Mutating a minibinder against Cystatin-B

The surface that the binder covered on Cystatin-B, a cysteine protease inhibitor, here from Clupeocephala, ran across several strands, the loop joining two of them, a short helical stretch and residues near both ends of the chain. The binder was a helical protein of 89 residues.

Target sequence: MSCGKGMMCGGVSNVSTEADEKIQTICDGVKAAAEEKAGKKYEVFKAKSYTSQVVAGTNYFIKVHVGEEDHVHLRVWAKLPHQGSGTELSAIQQGKSHSDPIEYF

Starting binder: SNLTTDEFADIIARLYEYVENGEYRAVWNLVALMARSSPNFKQHLLQWREDNKFEIRVTPKYRKDYIYMFAFAEMLIEMVEEVEAEDAQ

The predicted pose of the binder on its target:
């Protein structure tokens, strides 16, 4: 099944929610992993918006401002307590703008 | 009232804890409460089942976890249908 523009893929909506303290905490917890995958150090790492997908735990797709007009999108898996609790950075998309929509990846 | 995805996730986490603790009366009570009080609860369960089914296919590393949650979603959907049948009498 292909994921088209505006189409839900795996239950992920194209309507995003403004990031809050919970989402920023998730981002801070995976910041080092994001830097490793990107090969960069981020002096600015401010979560802006996100979508989520409930699965075995929750997958979060998060837009993070990383300086000037530059953003990244993170995929983060927030595990249930039984699964060893905590978060895991699954993927990163670099070179995003503030207006680029958050999509499933 | 209708649930957001985050509110639904919190309810699933609570149901999961009840099952892990053997508190099966609490599972039933919460499912019945949500089925009666939240019009989109069943829709969330149906979507959740399909999302785990999708991940079973595309994410081999955690396939066992997704299979478990698919079965859990099916069990909860059956409970909601039982509540609906009781309320229709």
């Amino acid at each position: 099944m292909s994921c088209g523009k505006g189409m839900m893929c795996g239950g992920v909506s194209n309507v995003s929610t403004e990031a809050d303290e919970k989402i920023q905490t998730i981002c801070d917890g995976v910041k080092a992993a994001a830097e490793e995958k990107a090969g960069k150090k981020y002096e600015v790492f401010k979560a802006k918006s996100y979508t989520s997908q409930v699965v075995a735990g929750t997958n979060y797709f998060i837009k993070v401002h990383v300086g000037e007009e530059d953003h990244v999108h993170l995929r983060v898996w927030a595990k249930l307590p039984h699964q060893g609790s905590g978060t895991e950075l699954s993927a990163i998309q670099q070179g995003k703008s503030h207006s680029d929509p958050i999509e499933y990846f | 009232s209708n649930l957001t995805t985050d509110e639904f996730a919190d309810i699933i986490a609570r149901l999961y804890e009840y099952v892990e603790n053997g508190e099966y009366r609490a599972v039933w009570n919460l499912v019945a409460l949500m089925a009666r009080s939240s019009p989109n609860f069943k829709q969330h369960l149906l979507q959740w089942r399909e999302d785990n089914k999708f991940e079973i296919r595309v994410t081999p590393k955690y396939r066992k976890d997704y299979i478990y949650m698919f079965a859990f979603a099916e069990m909860l959907i059956e409970m909601v249908e039982e509540v609906e049948a009781e309320d229709a009498q």

All structures and binding outcomes were predicted, not measured. Each mutant was built on the best design up to that point, called the parent, and compared with it.

At the start, binder residues F8, W48, N52, Y66 and M69 gathered around the target's hydrophobic V54, V55 and A56. Binder E55 made polar contacts with target Q53, R75 and Y104, while the binder's first helix reached target H82.

The first mutant, D to P at position 6 with F to L at position 54, looked like a worse binder than the parent in the prediction. Binder D6 had hydrogen-bonded to target Y50, and F54 had rested against target G10 and Y104. The mutant could not be placed reliably on the target. Proline may have disturbed the first helix, or leucine may have covered less surface than the ring.

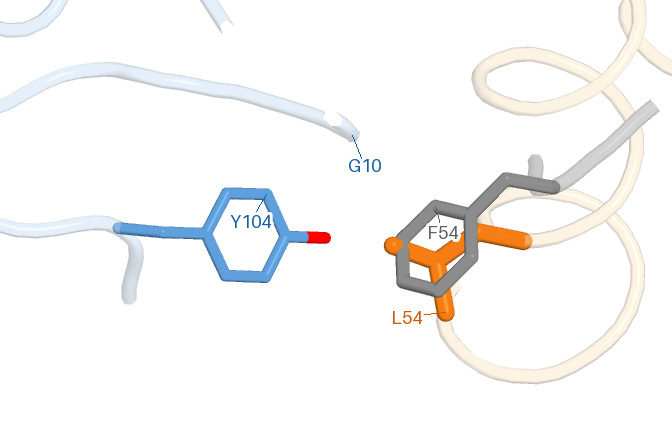
F to L at position 54, with the old side chain gray, the new one orange and target G10 and Y104 blue. In every panel, a dashed line is a polar contact in that particular model; the text goes by what most predictions agree on, which may be fewer bonds.

Introducing M to I at position 69 brought a steep decline in predicted binding. From the fourth helix, methionine had touched target A56 and L80, and with isoleucine no convincing complex emerged. A shorter side chain that branches near the backbone probably could not fit where the flexible methionine had.

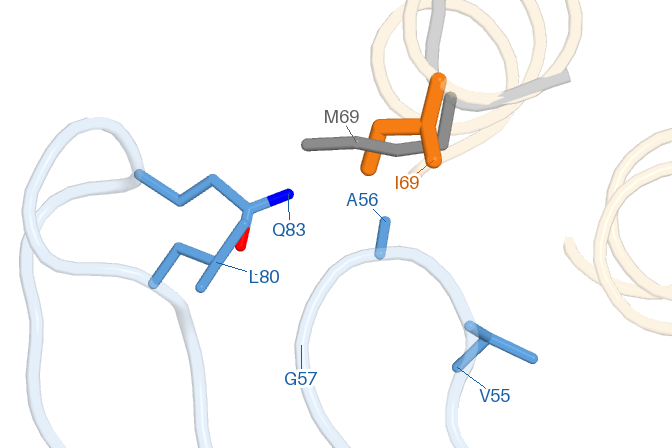
M to I at position 69, overlaid on the parent's pose, near target V55, A56 and L80.

Y to R at position 62 was evaluated next, and this mutant was predicted to bind more strongly than the parent. The tyrosine, in a binder loop, had lain against target W77 and hydrogen-bonded to target E88. Arginine kept only the W77 contact, and binder F54 lost touch with target G10. The gain may reflect the attraction between a positive side chain and a tryptophan ring. This mutant became the parent.

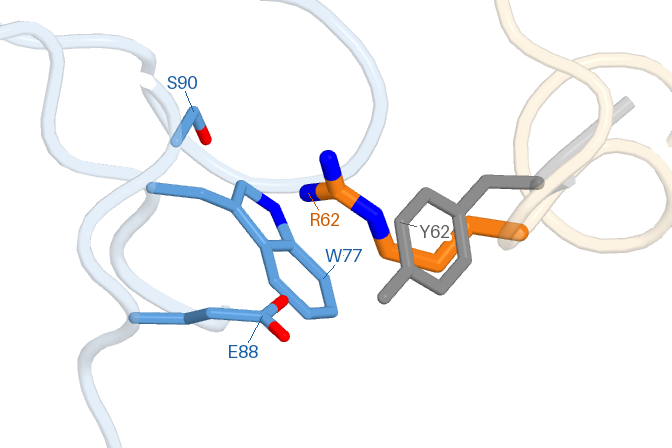
Y to R at position 62, with target W77, E88 and S90.

Per the model, Y to N at position 16 with R to M at position 62 probably impaired recognition severely. Binder Y16 had covered target L80 and H82, and R62 had met W77, but the new contacts could not be established. Losing either the ring or the positive charge could have been responsible.

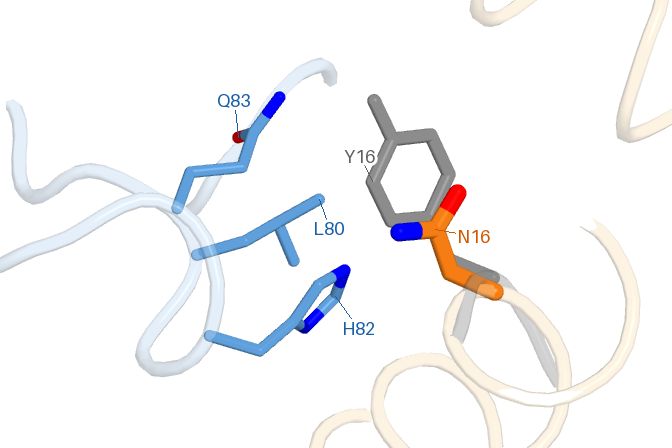
Y to N at position 16, overlaid on the parent's pose, with target L80, H82 and Q83.

In comparison to the parent, the binder carrying K to Y at position 61 showed a large loss of predicted affinity. This loop lysine had no persistent target contact, and the mutant's placement was uncertain, so the contacts did not explain the result.

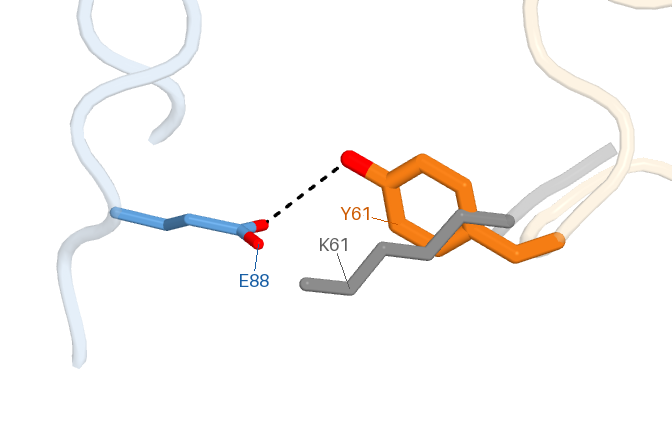
K to Y at position 61, with target E88.

A mutant combining E to K at position 17, D to L at position 51 and E to L at position 55 was expected to lose much of its affinity. In the parent, E17 touched target H82, D51 touched target Q53, and E55 hydrogen-bonded to target Y104. No dependable complex was found. The leucines plausibly suited these polar partners poorly, though the three effects could not be separated.

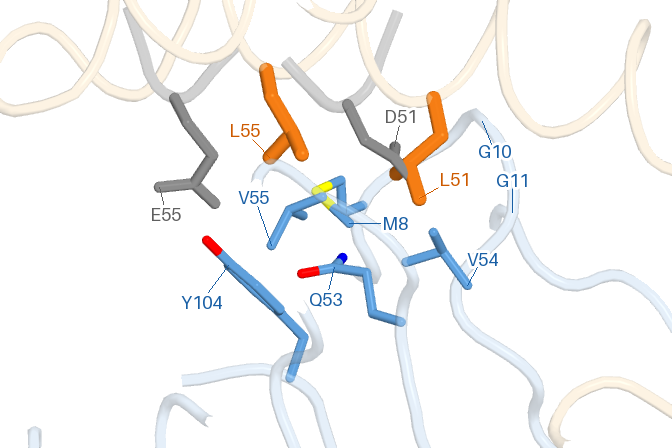
D to L at position 51 and E to L at position 55, near target G10, Q53, V54 and Y104.

The mutant with E to S at position 17 looked like a weaker binder than the parent when modelled. Glutamate had reached from the first helix to target H82, whereas serine made no lasting contact, presumably because it was too short.

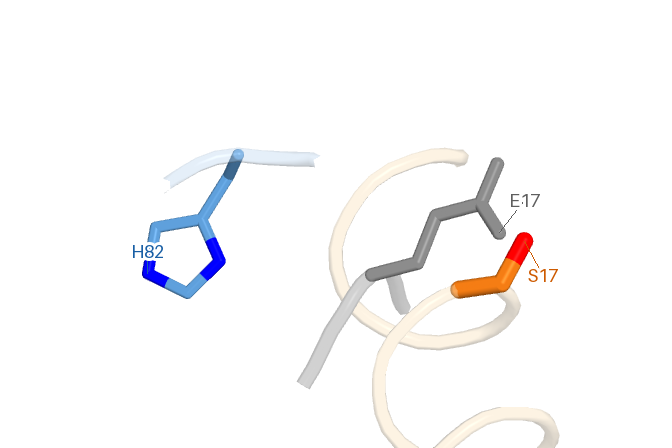
E to S at position 17, with target H82.

Introducing N to P at position 52 gave a sharp drop in computed binding. The asparagine had sat against target V55, and the mutant had no well-defined position on the target. Proline lacks the backbone hydrogen that a helix needs, so it probably distorted the third helix, which also carried W48, F54 and E55.

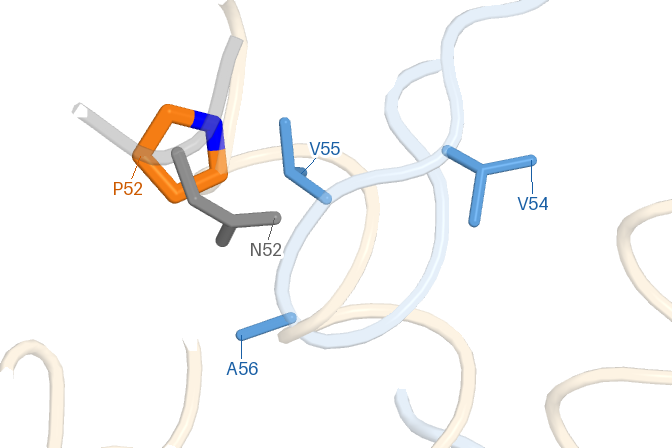
N to P at position 52, overlaid on the parent's pose, with target V54, V55 and A56.

T to Q at position 5, W to I at position 48 and D to N at position 51 were evaluated together, and the mutant was predicted to bind more strongly than the parent. Where T5 had simply touched target S52, Q5 hydrogen-bonded to it and reached V54. I48 still met target V54 and V55 but lacked tryptophan's hydrogen bond to the V55 backbone. N51 kept the contact with target Q53, added G10 and hydrogen-bonded to the V54 backbone, plausibly because an amide can donate a hydrogen bond where a carboxylate cannot.

Elsewhere, binder D6 traded its bond to target Y50 for a salt bridge with K22, and binder F54 picked up target C9 and G10. No single mutation could be credited, and all three were carried forward.

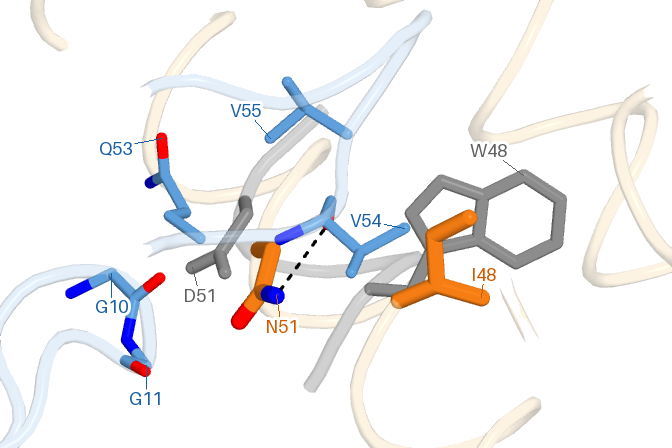
D to N at position 51 and W to I at position 48, near target G10, Q53, V54 and V55.

According to the model, E to D at position 55 with R to P at position 62 probably harmed recognition greatly. In this parent, E55 hydrogen-bonded to target Q53 and Y104 and formed a salt bridge with R75, while R62 lay on target W77 and bonded to the A56 backbone. The mutant gave no trustworthy complex. Aspartate may have fallen short of its partners, and proline has neither arginine's reach nor its charge.

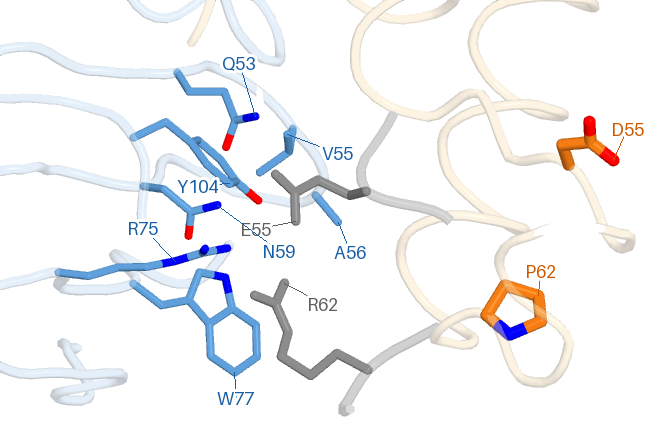
E to D at position 55 and R to P at position 62, overlaid on the parent's pose, near target Q53, A56, R75, W77 and Y104.

Compared with the parent, the binder carrying only E to M at position 55 showed a large loss of computed affinity. Methionine still touched target Y104, but the hydrogen bonds and the R75 salt bridge were gone, as was a salt bridge that binder K61 made with target E88 in this parent. Since methionine is similar in length, glutamate's charged tip appeared to be what mattered.

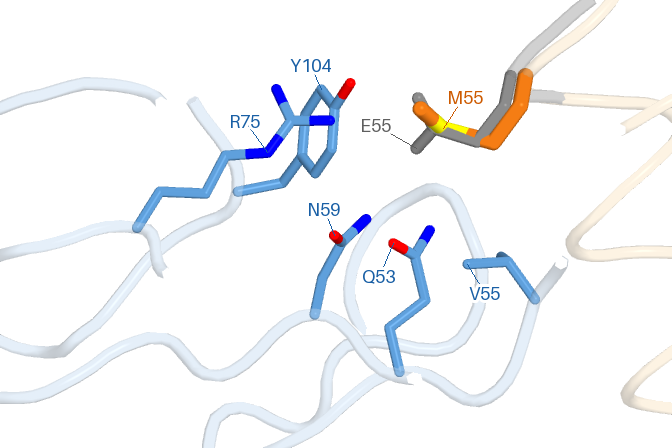
E to M at position 55, near target Q53, R75 and Y104.

The mutant pairing Q to T at position 5 with E to M at position 55 was expected to lose affinity. Threonine only grazed target S52 and V54, where glutamine had made firm contacts. Methionine again kept only target Y104, and binder K61 again lost E88. The decline was milder than with methionine alone, which the contacts did not explain.

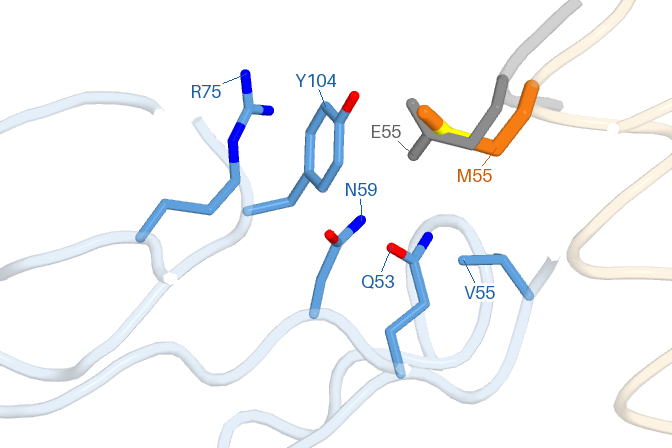
E to M at position 55 in the double mutant, near target Q53, R75 and Y104.

The mutant with Y to V at position 16 and I to W at position 48 looked like a better binder than the parent in the prediction. Valine kept the contact with target H82 but gave up L80. The restored tryptophan lay against target V54 and V55 and regained the hydrogen bond to the V55 backbone. That bond may have outweighed the losses, which included binder Q5's contact with V54 and K61's salt bridge, but neither mutation was tested alone. Both passed into the new parent.

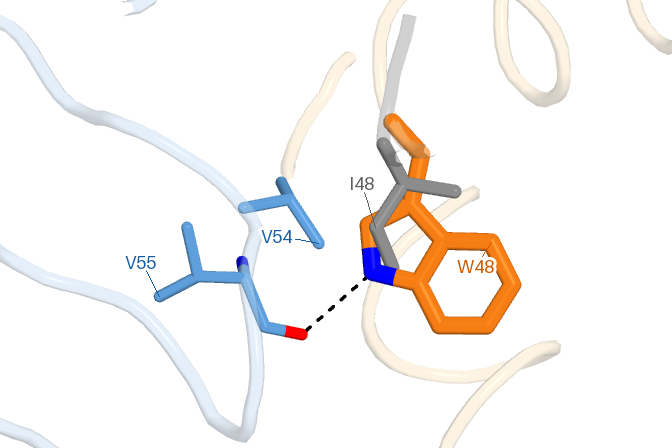
I to W at position 48, with target V54 and V55.

Per the model, E to L at position 55 with R to Y at position 62 probably weakened recognition drastically. No reliable arrangement was found. Leucine could not offer glutamate's polar bonds to target Q53, R75 and Y104, and tyrosine reversed the earlier favorable change beside W77, so both may have contributed.

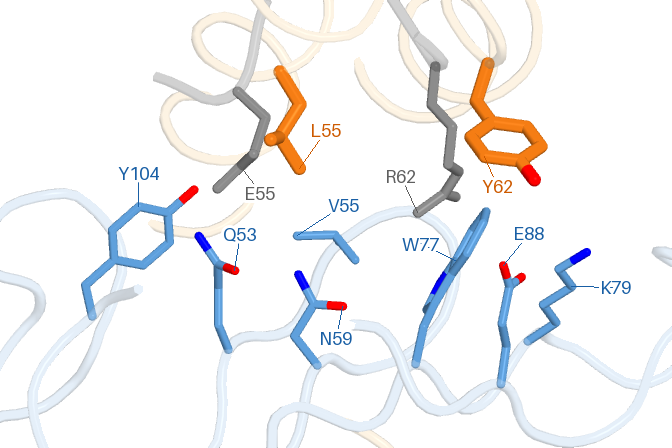
E to L at position 55 and R to Y at position 62, near target Q53, W77, E88 and Y104.

Relative to the parent, the binder carrying E to S at position 20 showed about the same predicted affinity. Glutamate had touched target H82 and serine made no regular contact, suggesting that this interaction contributed little. The parent was retained.

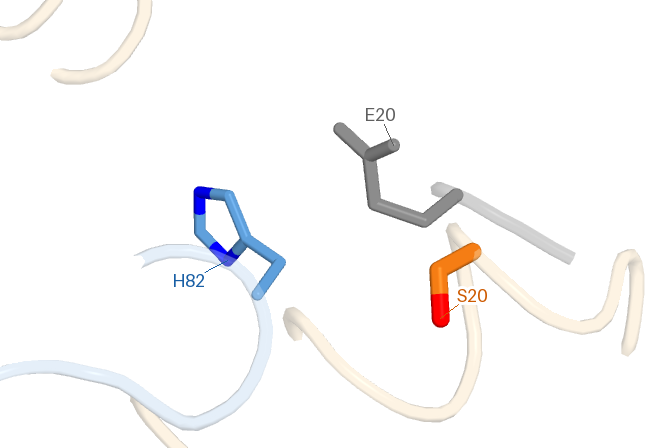
E to S at position 20, with target H82.

The mutant with F to Y at position 54 was expected to lose affinity. Tyrosine kept the contact with target Y104 but lost G10. Binder E55 also stopped packing against Y104, although K61 regained its salt bridge with target E88. The added hydroxyl may have shifted the ring from its close fit against the glycine.

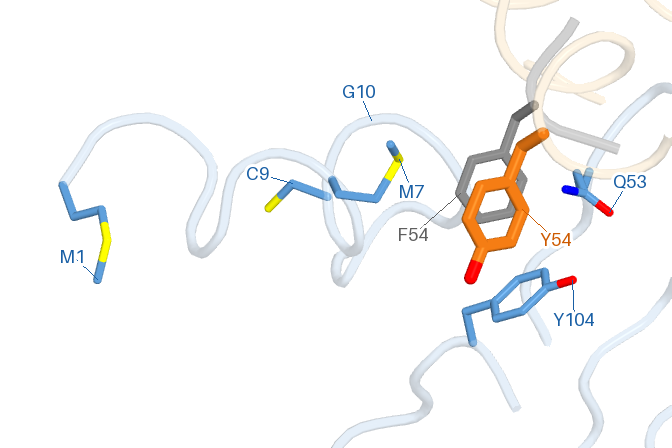
F to Y at position 54, near target C9, G10 and Y104.

The best design was therefore the mutant that introduced V16 and restored W48. It differed from the start by Q5, V16, N51 and R62, had a confidently modelled interface and was predicted to bind far better.

Final binder: SNLTQDEFADIIARLVEYVENGEYRAVWNLVALMARSSPNFKQHLLQWRENNKFEIRVTPKRRKDYIYMFAFAEMLIEMVEEVEAEDAQ

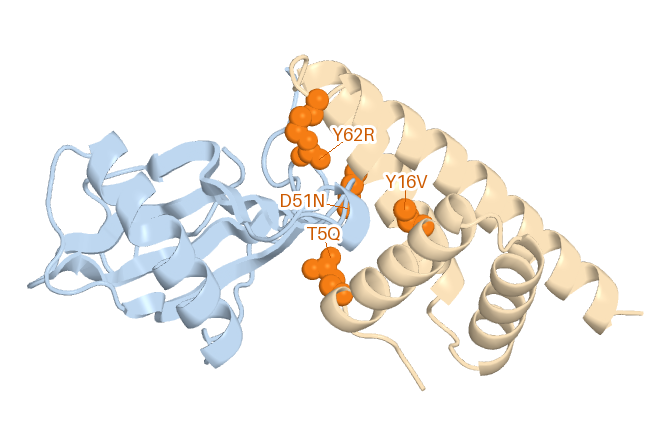
The final complex, with the target pale blue, the binder pale orange and side chains that differ from the start as orange spheres.

The predictions favored a binder that enclosed target V54, V55 and A56 with F8, W48, N52, Y66 and an unbranched M69. Hydrogen bonds from W48 and N51 to the backbone of that stretch accompanied gains, though neither was isolated. Single mutations supported glutamate at binder position 55 for target Q53, R75 and Y104, arginine over tyrosine at 62 for W77, and phenylalanine over tyrosine at 54 for G10 and Y104. Near target H82, binder position 20 tolerated serine, while position 17 did better with glutamate. The predictions disfavored proline in the third helix, a hydrophobic residue at 55, isoleucine at 69 and tyrosine in place of K61.